Mutating a minibinder against a Streptomyces recombinase family protein

The target, a recombinase family protein from Streptomyces: MHSAVQNWMDRDNAACAWNSWYSGGEGQRVTADPHRRLMYLRQNMLNEATHALRRNGRTPQVALYVCTRSSASDAEEQFALLRAVAVRRAMRVGAEFTDGHGPSAVEQRTGLLKALTQVRQGFVDGILCPDFSHISPHLDEYERVLRTQRRWFVALGLPETTAGL

The starting design, a 65-residue minibinder: GRPPGEPLTPEEEARKEAILDAFVDAADARFREMVAAGASDEELVEYWRLVFIAYYRLDKYLDSQ

This is the structural model for those sequences.
């Protein structure tokens, strides 16, 4: 029940974002909210990748990724939450990766890079994070991560919001 | 070169995306070759770090064209 409701919402949101993002250069200062555009890009990639896998009888596998802002014990709490999310969404956990306090640039994040190479090697189908800021709070870096891999997905454990928009 | 600060047209944006997608496809192909050749996990991580840097530079270059 819970997974079906989330999948439905993710699909509808992805369709809206694709249309908005594609609609025009002249309107980009009027139409494009970069965060909302990336929400819908991520949701579309997630829906396409997971639907293709499940249609072929495969359970999606994820690497869990957490970028801690304080301590390693915070990472363990978030991994426990993400394992529960994976179960609710019928995903298997393949491996868990973390980065500690440190450089914010994605090319400096060894844990994230390890998770991404797991995807490229075919050990997992995507990654599961608590929210997009664990990948990067900088939208250009976040978009770069989403776009530098094909036929994969990013799933988020916490709801995305457009609050304040 | 295009004037600084001018937004891309839809056709220019689509062309930019196609170039970046081709770059990603080439990077993925080389990654698979490195795996087949027995590259270590550390070498694969370093390669992907370089891919992120190169993608950024290409993205910025295409915005300036």
């Amino acid at each position: 029940m819970h997974s079906a409701v989330q999948n439905w919402m993710d699909r509808d949101n992805a369709a809206c974002a694709w249309n908005s993002w594609y609609s025009g250069g002249e309107g980009q200062r009027v139409t494009a909210d970069p965060h909302r555009r990336l929400m819908y890009l991520r949701q579309n990639m997630l829906n396409e990748a997971t639907h293709a896998l499940r249609r072929n009888g495969r359970t999606p596998q994820v690497a869990l990724y957490v970028c801690t802002r304080s301590s390693a014990s915070d990472a363990e709490e978030q991994f426990a939450l993400l394992r529960a999310v994976a179960v609710r969404r019928a995903m298997r956990v393949g491996a868990e990766f973390t980065d500690g306090h440190g450089p914010s640039a994605v090319e400096q994040r060894t844990g994230l890079l390890k998770a991404l190479t797991q995807v490229r090697q075919g050990f997992v189908d995507g990654i599961l994070c608590p929210d997009f800021s664990h990948i990067s709070p900088h939208l250009d870096e976040y978009e770069r991560v989403l776009r530098t891999q094909r036929r994969w997905f990013v799933a988020l454990g916490l709801p995305e919001t457009t609050a304040g928009l | 070169g295009r004037p600084p600060g001018e937004p891309l047209t839809p056709e220019e944006e689509a062309r930019k995306e196609a170039i970046l997608d081709a770059f990603v496809d080439a990077a993925d192909a080389r990654f698979r070759e490195m795996v087949a050749a027995g590259a270590s996990d550390e070498e694969l991580v370093e390669y992907w770090r370089l891919v992120f840097i190169a993608y950024y530079r290409l993205d910025k270059y295409l915005d300036s064209q």

The site is mostly helical. It combines the target's hydrophobic V106, L113, L116 and V145 with polar T117, Q121 and T148, acidic E107, and basic R120, R144 and R147, followed by R150 in a loop. The binder's helix 1 runs past the target's R150 and R120, while helix 2 covers the hydrophobic patch.

Every structure here is computed, and every effect on binding is a prediction drawn from the modelled interface, with nothing measured. Each mutant is made from the baseline, the best design so far, and its mutations carry forward only if it replaces that baseline.

1. R57A shortens a helix 2 arginine that has no steady contact with the target. Following this mutation, the target is predicted to be bound about as well as by the baseline. A57 also stays clear of the target, so the side chain is probably dispensable, although the binder's F52 now reaches target R144.

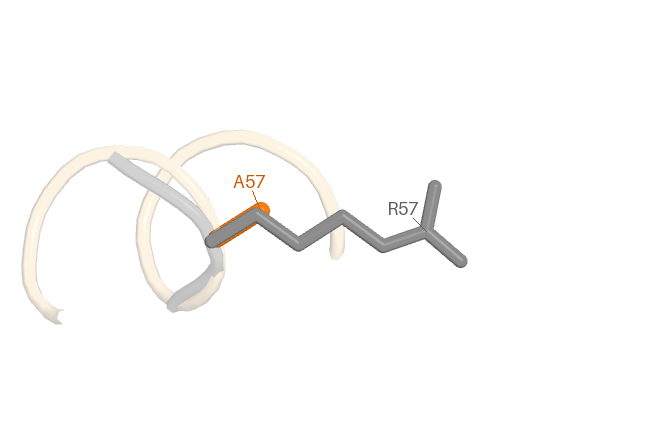
R57A, with the old side chain gray and the new one orange; target residues, blue in close-ups, are too distant to appear here. These views use one predicted model apiece and draw its polar contacts as dashes; the text follows the consensus of the predictions, so the two can differ.

2. A27G removes a helix 1 methyl group that makes no lasting target contact. The modelled interaction suffers. G27 only grazes target R120, and new packing elsewhere on target T117 and R147 does not compensate. The contacts leave the loss unexplained, but glycine's flexibility may weaken the helix.

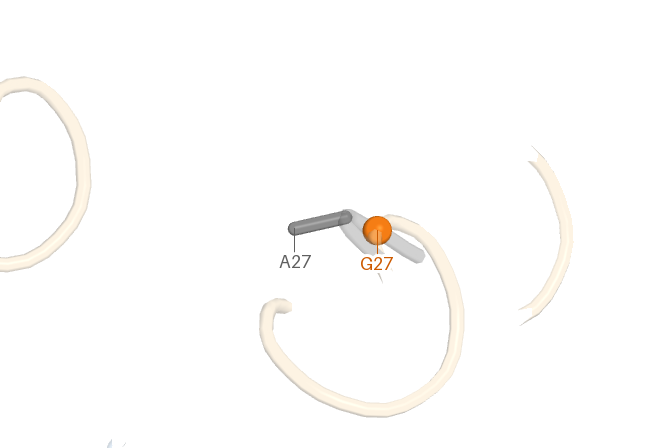
A27G, with no target residue near enough to draw.

3. D21E lengthens a helix 1 acid that rests against target R150. This mutant is expected to bind about as strongly as the baseline. E21 forms a salt bridge with R150 and touches target W18. Exposed ion pairs compete with water, which may be why this one adds little.

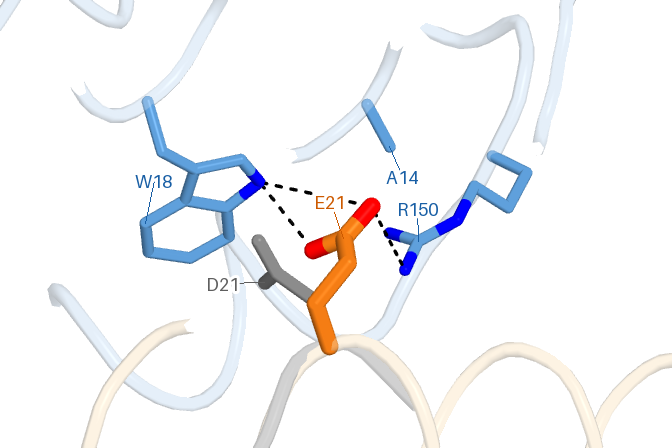
D21E near target A14, W18 and R150, with the old binder laid onto the new pose.

4. V24E puts a charge where a helix 1 valine lies against target T148 and R150. Against the baseline, it loses on predicted affinity. E24 pairs with R150, and binder K60 with target D140, but the valine's packing is gone. Nonpolar contact seems worth more here than a salt bridge.

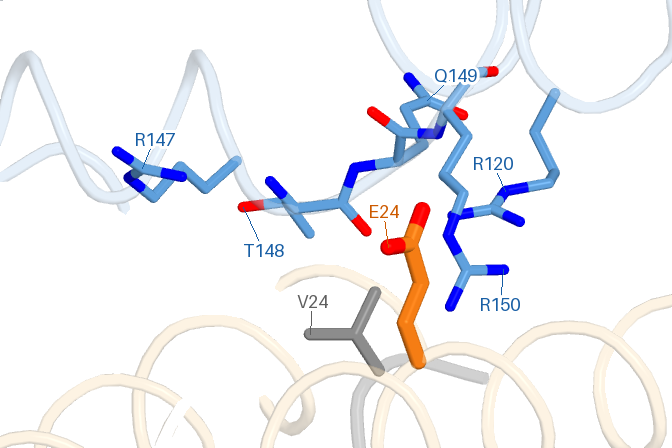
V24E with target R120, R147, T148, Q149 and R150.

5. L8R/R49N changes a loop leucine with no steady target contact and a helix 2 arginine that lies along target E107 and L113, hydrogen bonding to the E107 backbone. The computed comparison with the baseline comes out far worse. N49 touches only E107, the pose shifts, and packing elsewhere on target T117, Q149 and R150 is lost. Asparagine's shorter reach is a plausible cause, though the mutations are not separated.

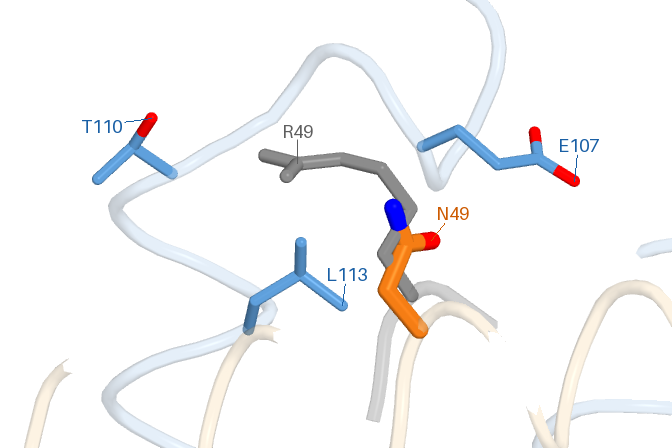
R49N with target E107, T110 and L113.

6. D28M replaces a helix 1 aspartate that sits against target R120 and forms a salt bridge with it. Predicted binding strength is far lower than for the baseline. M28 still touches R120, but the bridge disappears and the binder shifts. The negative charge probably helps hold the pose.

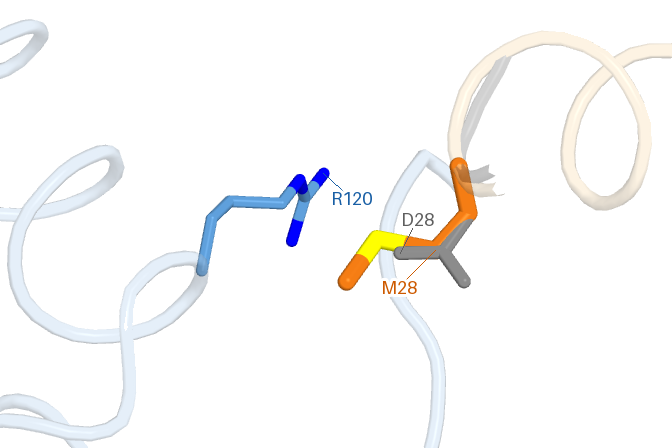
D28M beside target R120, with the old binder laid onto the new pose.

7. V24S puts a small polar residue in place of the valine against target T148 and R150. After this mutation, the target is expected to be bound less well than by the baseline. S24 makes no steady contact, and binder D21 and Y55 lose R150 and T148, respectively. As with glutamate, missing hydrophobic bulk is the likely problem.

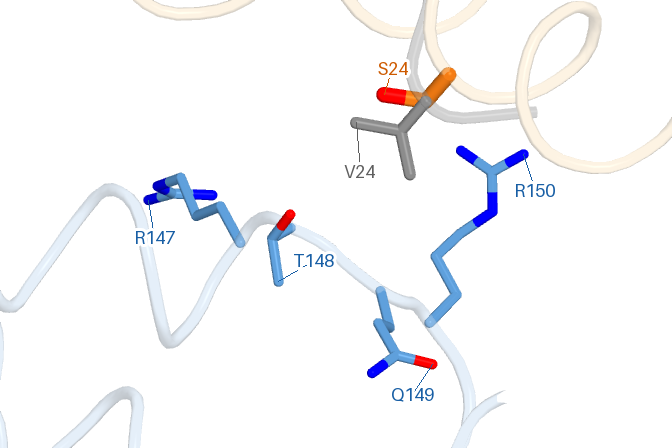
V24S with target R147, T148, Q149 and R150.

8. R49H/F52M changes the arginine on target E107 and L113 together with the helix 2 phenylalanine covering target V106, E107, L113, L116, V145 and T148. The predicted interaction suffers greatly. The binder cannot be placed reliably, so no new contacts can be read. Disturbing neighbouring central residues may remove too much support, but neither mutation can be blamed alone.

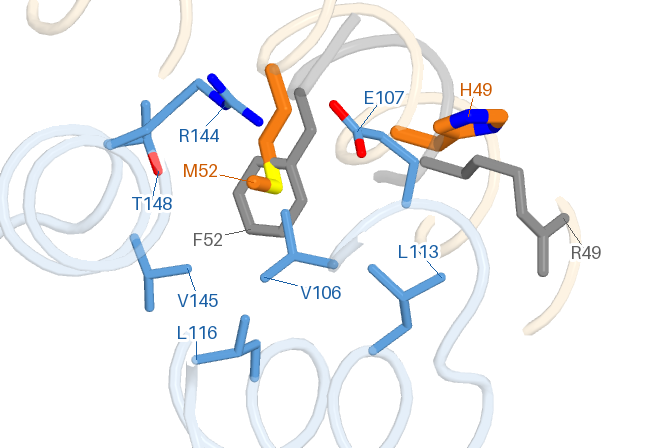
R49H/F52M with target residues including V106, E107, L113 and L116.

9. F31N/V45I/R49L alters helix 1 where F31 meets target T117, R120 and Q121, and helix 2 where V45 meets target L113 and K114 and R49 meets E107 and L113. This mutant is predicted to bind far more weakly than the baseline. No dependable pose emerges. Leucine cannot supply the arginine side chain's hydrogen bond, but that is only one possible cause.

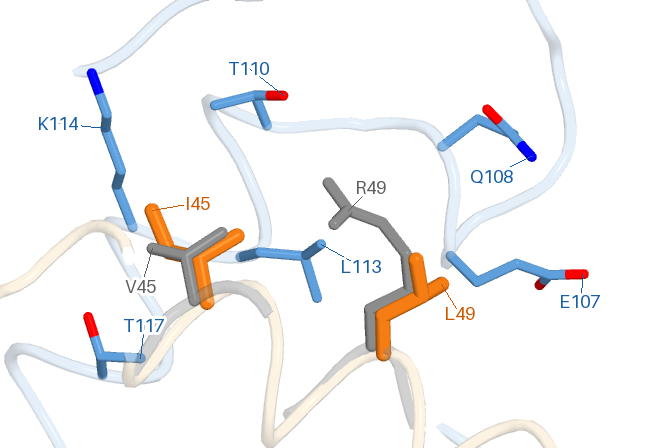
V45I/R49L near target E107, L113, K114 and T117, with the mutant laid onto the earlier pose.

10. D25T/F52I/Y55H replaces a helix 1 aspartate bridging to target R150, the phenylalanine on the hydrophobic patch, and a helix 2 tyrosine against target R144 and T148. It roughly ties with the baseline on computed affinity. T25 hydrogen bonds to R150, I52 touches only target V106, and H55 hydrogen bonds to R144 while lying against it, R147 and T148. The new contacts may offset the lost packing.

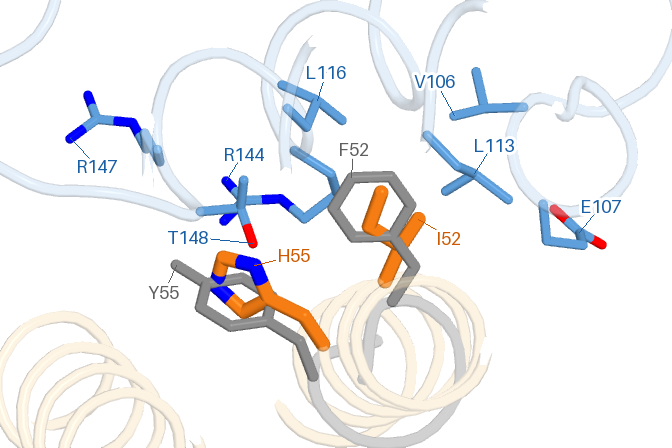
F52I/Y55H with target residues including V106, R144, R147 and T148.

11. D21Y puts an aromatic ring in place of the aspartate against target R150. The prediction comes back about equivalent to the baseline. Y21 keeps that contact, while a shift in pose takes binder F52 off target L113 and L116 and onto R144. Position 21 appears tolerant, since glutamate also makes little difference.

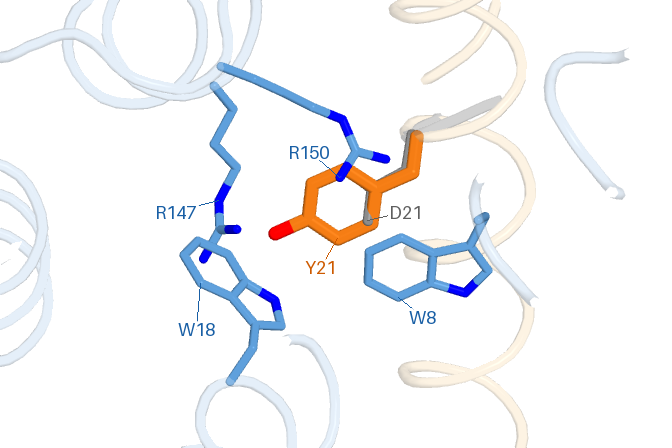
D21Y near target W8, W18, R147 and R150, with the old binder laid onto the new pose.

12. V24I/R49G enlarges the valine on target T148 and R150 and removes the side chain lying along target E107 and L113. Modelled binding strength falls far below the baseline's. The pose shifts, I24 keeps only T148, and G49 scarcely reaches its former partners. Every mutant lacking R49 has fared badly, which suggests it matters, though each carries other mutations.

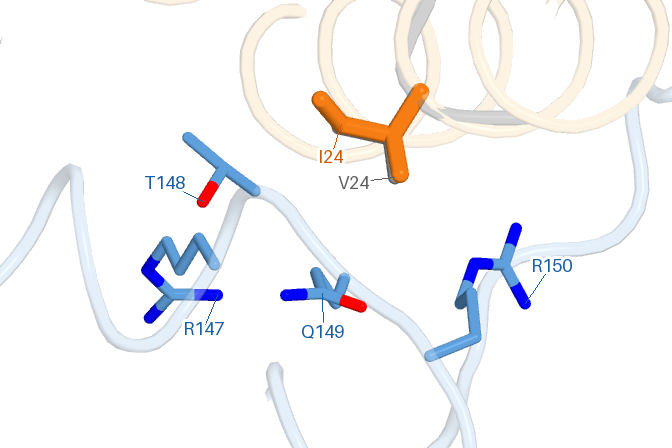
V24I near target R147, T148, Q149 and R150, with the old binder laid onto the new pose.

13. E17M/V35M changes helix 1 residues that only brush target R147 and Q121, respectively. Following these mutations, the target is predicted to be bound better, and this mutant becomes the baseline. M17 settles against R147 and M35 against Q121. Binder D41 also gains a hydrogen bond to Q121, and V45 reaches target T117. Long, flexible methionines probably extend the interface at its edges, though their shares are unresolved here.

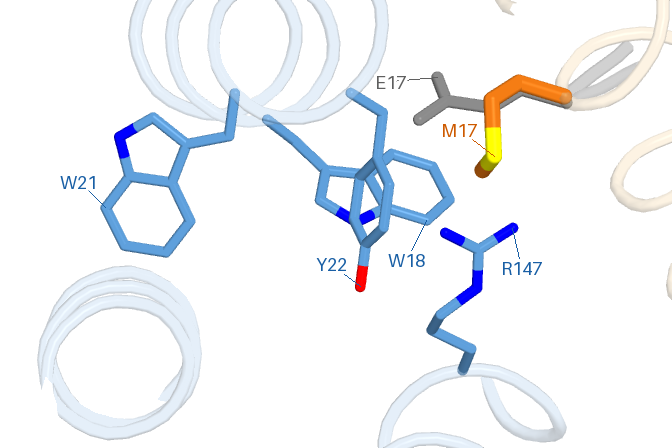
E17M with target W18, W21, Y22 and R147.

14. P10N/F52E changes a helix 1 proline with no steady target contact and the phenylalanine that now lies against target L113, L116, R144, V145 and T148, its backbone hydrogen bonded to R144. The computed interaction suffers severely, and no reliable pose is found. Burying a charge on the hydrophobic patch is probably costly, although P10N may contribute.

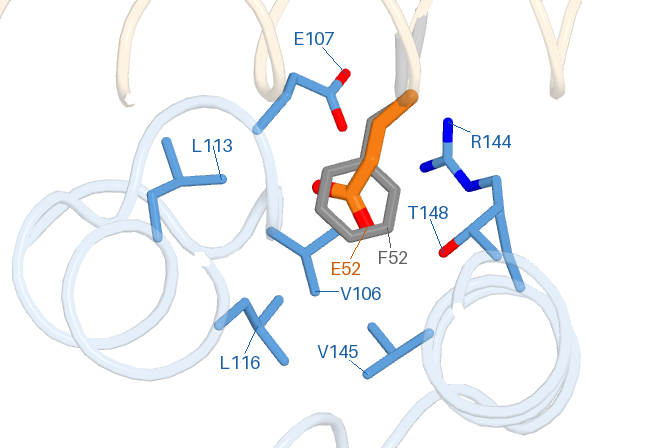
F52E near target L113, L116, R144 and V145, with the mutant laid onto the earlier pose.

15. D28G/F52W removes the aspartate bridging to target R120 and enlarges the ring on the hydrophobic patch. This mutant is expected to bind far more weakly than the baseline. G28 has no steady contact, and in a shifted pose W52 meets a different surface, hydrogen bonding to target Q78 and touching L81, G157 and L158. The lost bridge, an oversized ring or both could dislodge the binder.

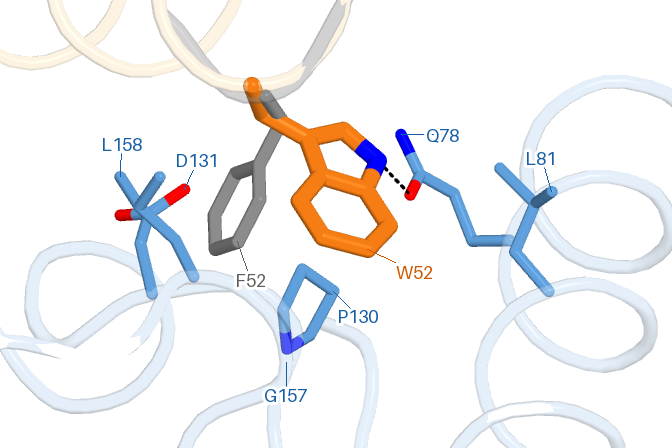
F52W near target Q78, L81, G157 and L158, with the old binder laid onto the new pose.

16. M17E/D63N restores glutamate where methionine rests on target R147 and neutralizes a helix 2 aspartate with no steady target contact. Against the baseline, it roughly ties on predicted affinity. The pose shifts, E17 only skims R147, and N63 stays clear. This hints that M35 matters more than M17 in the earlier gain.

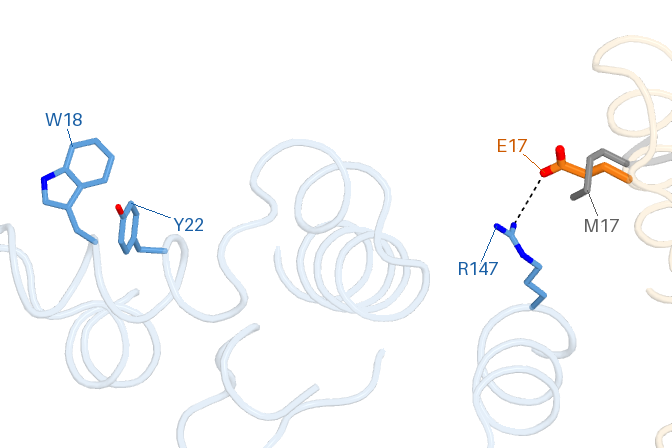
M17E with target W18, Y22 and R147.

17. L44R/Y55K puts positive charges on helix 2, where leucine meets target Q121 and tyrosine meets target R144 and T148. The computed result is far worse than the baseline. R44 hydrogen bonds to Q121 and K55 to the backbone of target R147, but the binder shifts and helix 1 loses packing on target T117, T148 and R150. Added positive charge may suit this arginine-rich surface poorly.

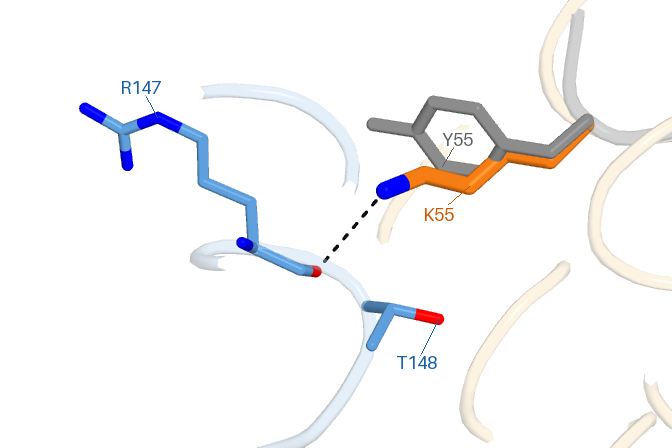
Y55K near target R147 and T148, with the old binder laid onto the new pose.

18. F52L trades the ring against target L113, L116, R144, V145 and T148 for a smaller hydrophobic side chain. Predicted binding strength is higher than for the baseline, so F52L is carried forward. L52 touches target E107 and T148 and keeps the backbone hydrogen bond to R144, while binder W48 gains target L116. Leucine may let the helix seat more comfortably while keeping the position nonpolar.

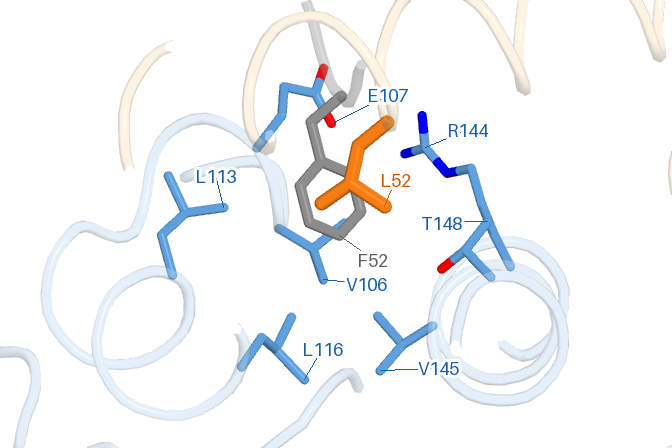
F52L with target residues including E107, L116, R144 and T148.

19. F31L/Y47N/W48T replaces the phenylalanine on target T117, R120 and Q121, a helix 2 tyrosine with no steady target contact, and the adjacent tryptophan on target L116, T117, R120 and T148. With these mutations, the target is predicted to be bound better than by the baseline, and all are kept. L31 rests on R120, and N47 hydrogen bonds to it. T48 lies against L116 and R120 and hydrogen bonds to T117 and R120. The backbone of binder A27 also bonds to R120, while D41 loses its bond to Q121. Smaller side chains seem to allow a polar network around R120, though no single mutation can take the credit.

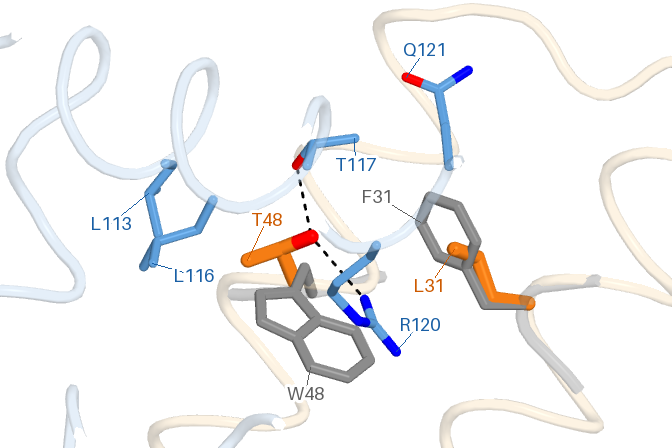
F31L/W48T near target L113, L116, T117, R120 and Q121, with the old binder laid onto the new pose.

The best design overall carries E17M/F31L/V35M/Y47N/W48T/F52L. It is predicted to bind far better than the starting design, and its interface is modelled with confidence.

Its sequence: GRPPGEPLTPEEEARKMAILDAFVDAADARLREMMAAGASDEELVENTRLVLIAYYRLDKYLDSQ

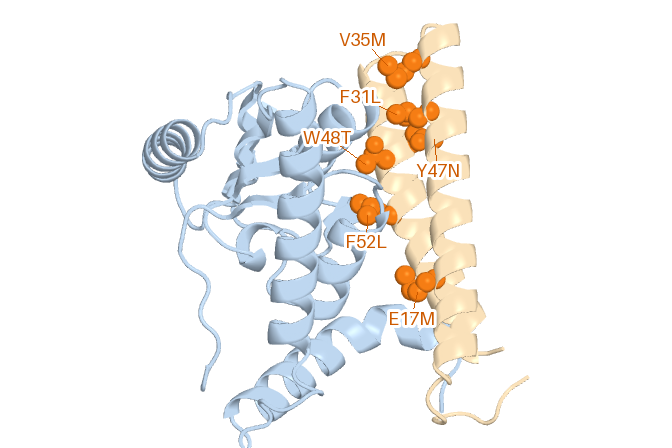
The final complex, with the target pale blue, the binder pale orange and the side chains that differ from the start as orange spheres.

Against this target, the predictions favor a binder that surrounds the target's R120 with polar partners: an acid at binder position 28 and, tested only as a group, hydrogen-bonding N47 and T48 beside L31. They also favor nonpolar side chains at 24, where valine meets target T148 to R150, and at 52, where leucine outperforms phenylalanine. Binder V45 covers target L113, K114 and T117, and the long R49 against target E107 and L113 appears worth keeping, though it is never changed alone.

At the edges, the favored design has L44 and M35 on target Q121, a ring at 55 against target R144 and R147, and a polar partner at 25 for target R150. Binder positions 17, 21, 57 and 63 look more forgiving. The predictions disfavor glycine at 27, polar residues at 24 and loss of the acid at 28. Less certainly, because the evidence comes from combined mutations, they also argue against glutamate or tryptophan at 52 and positive charges at 44 and 55.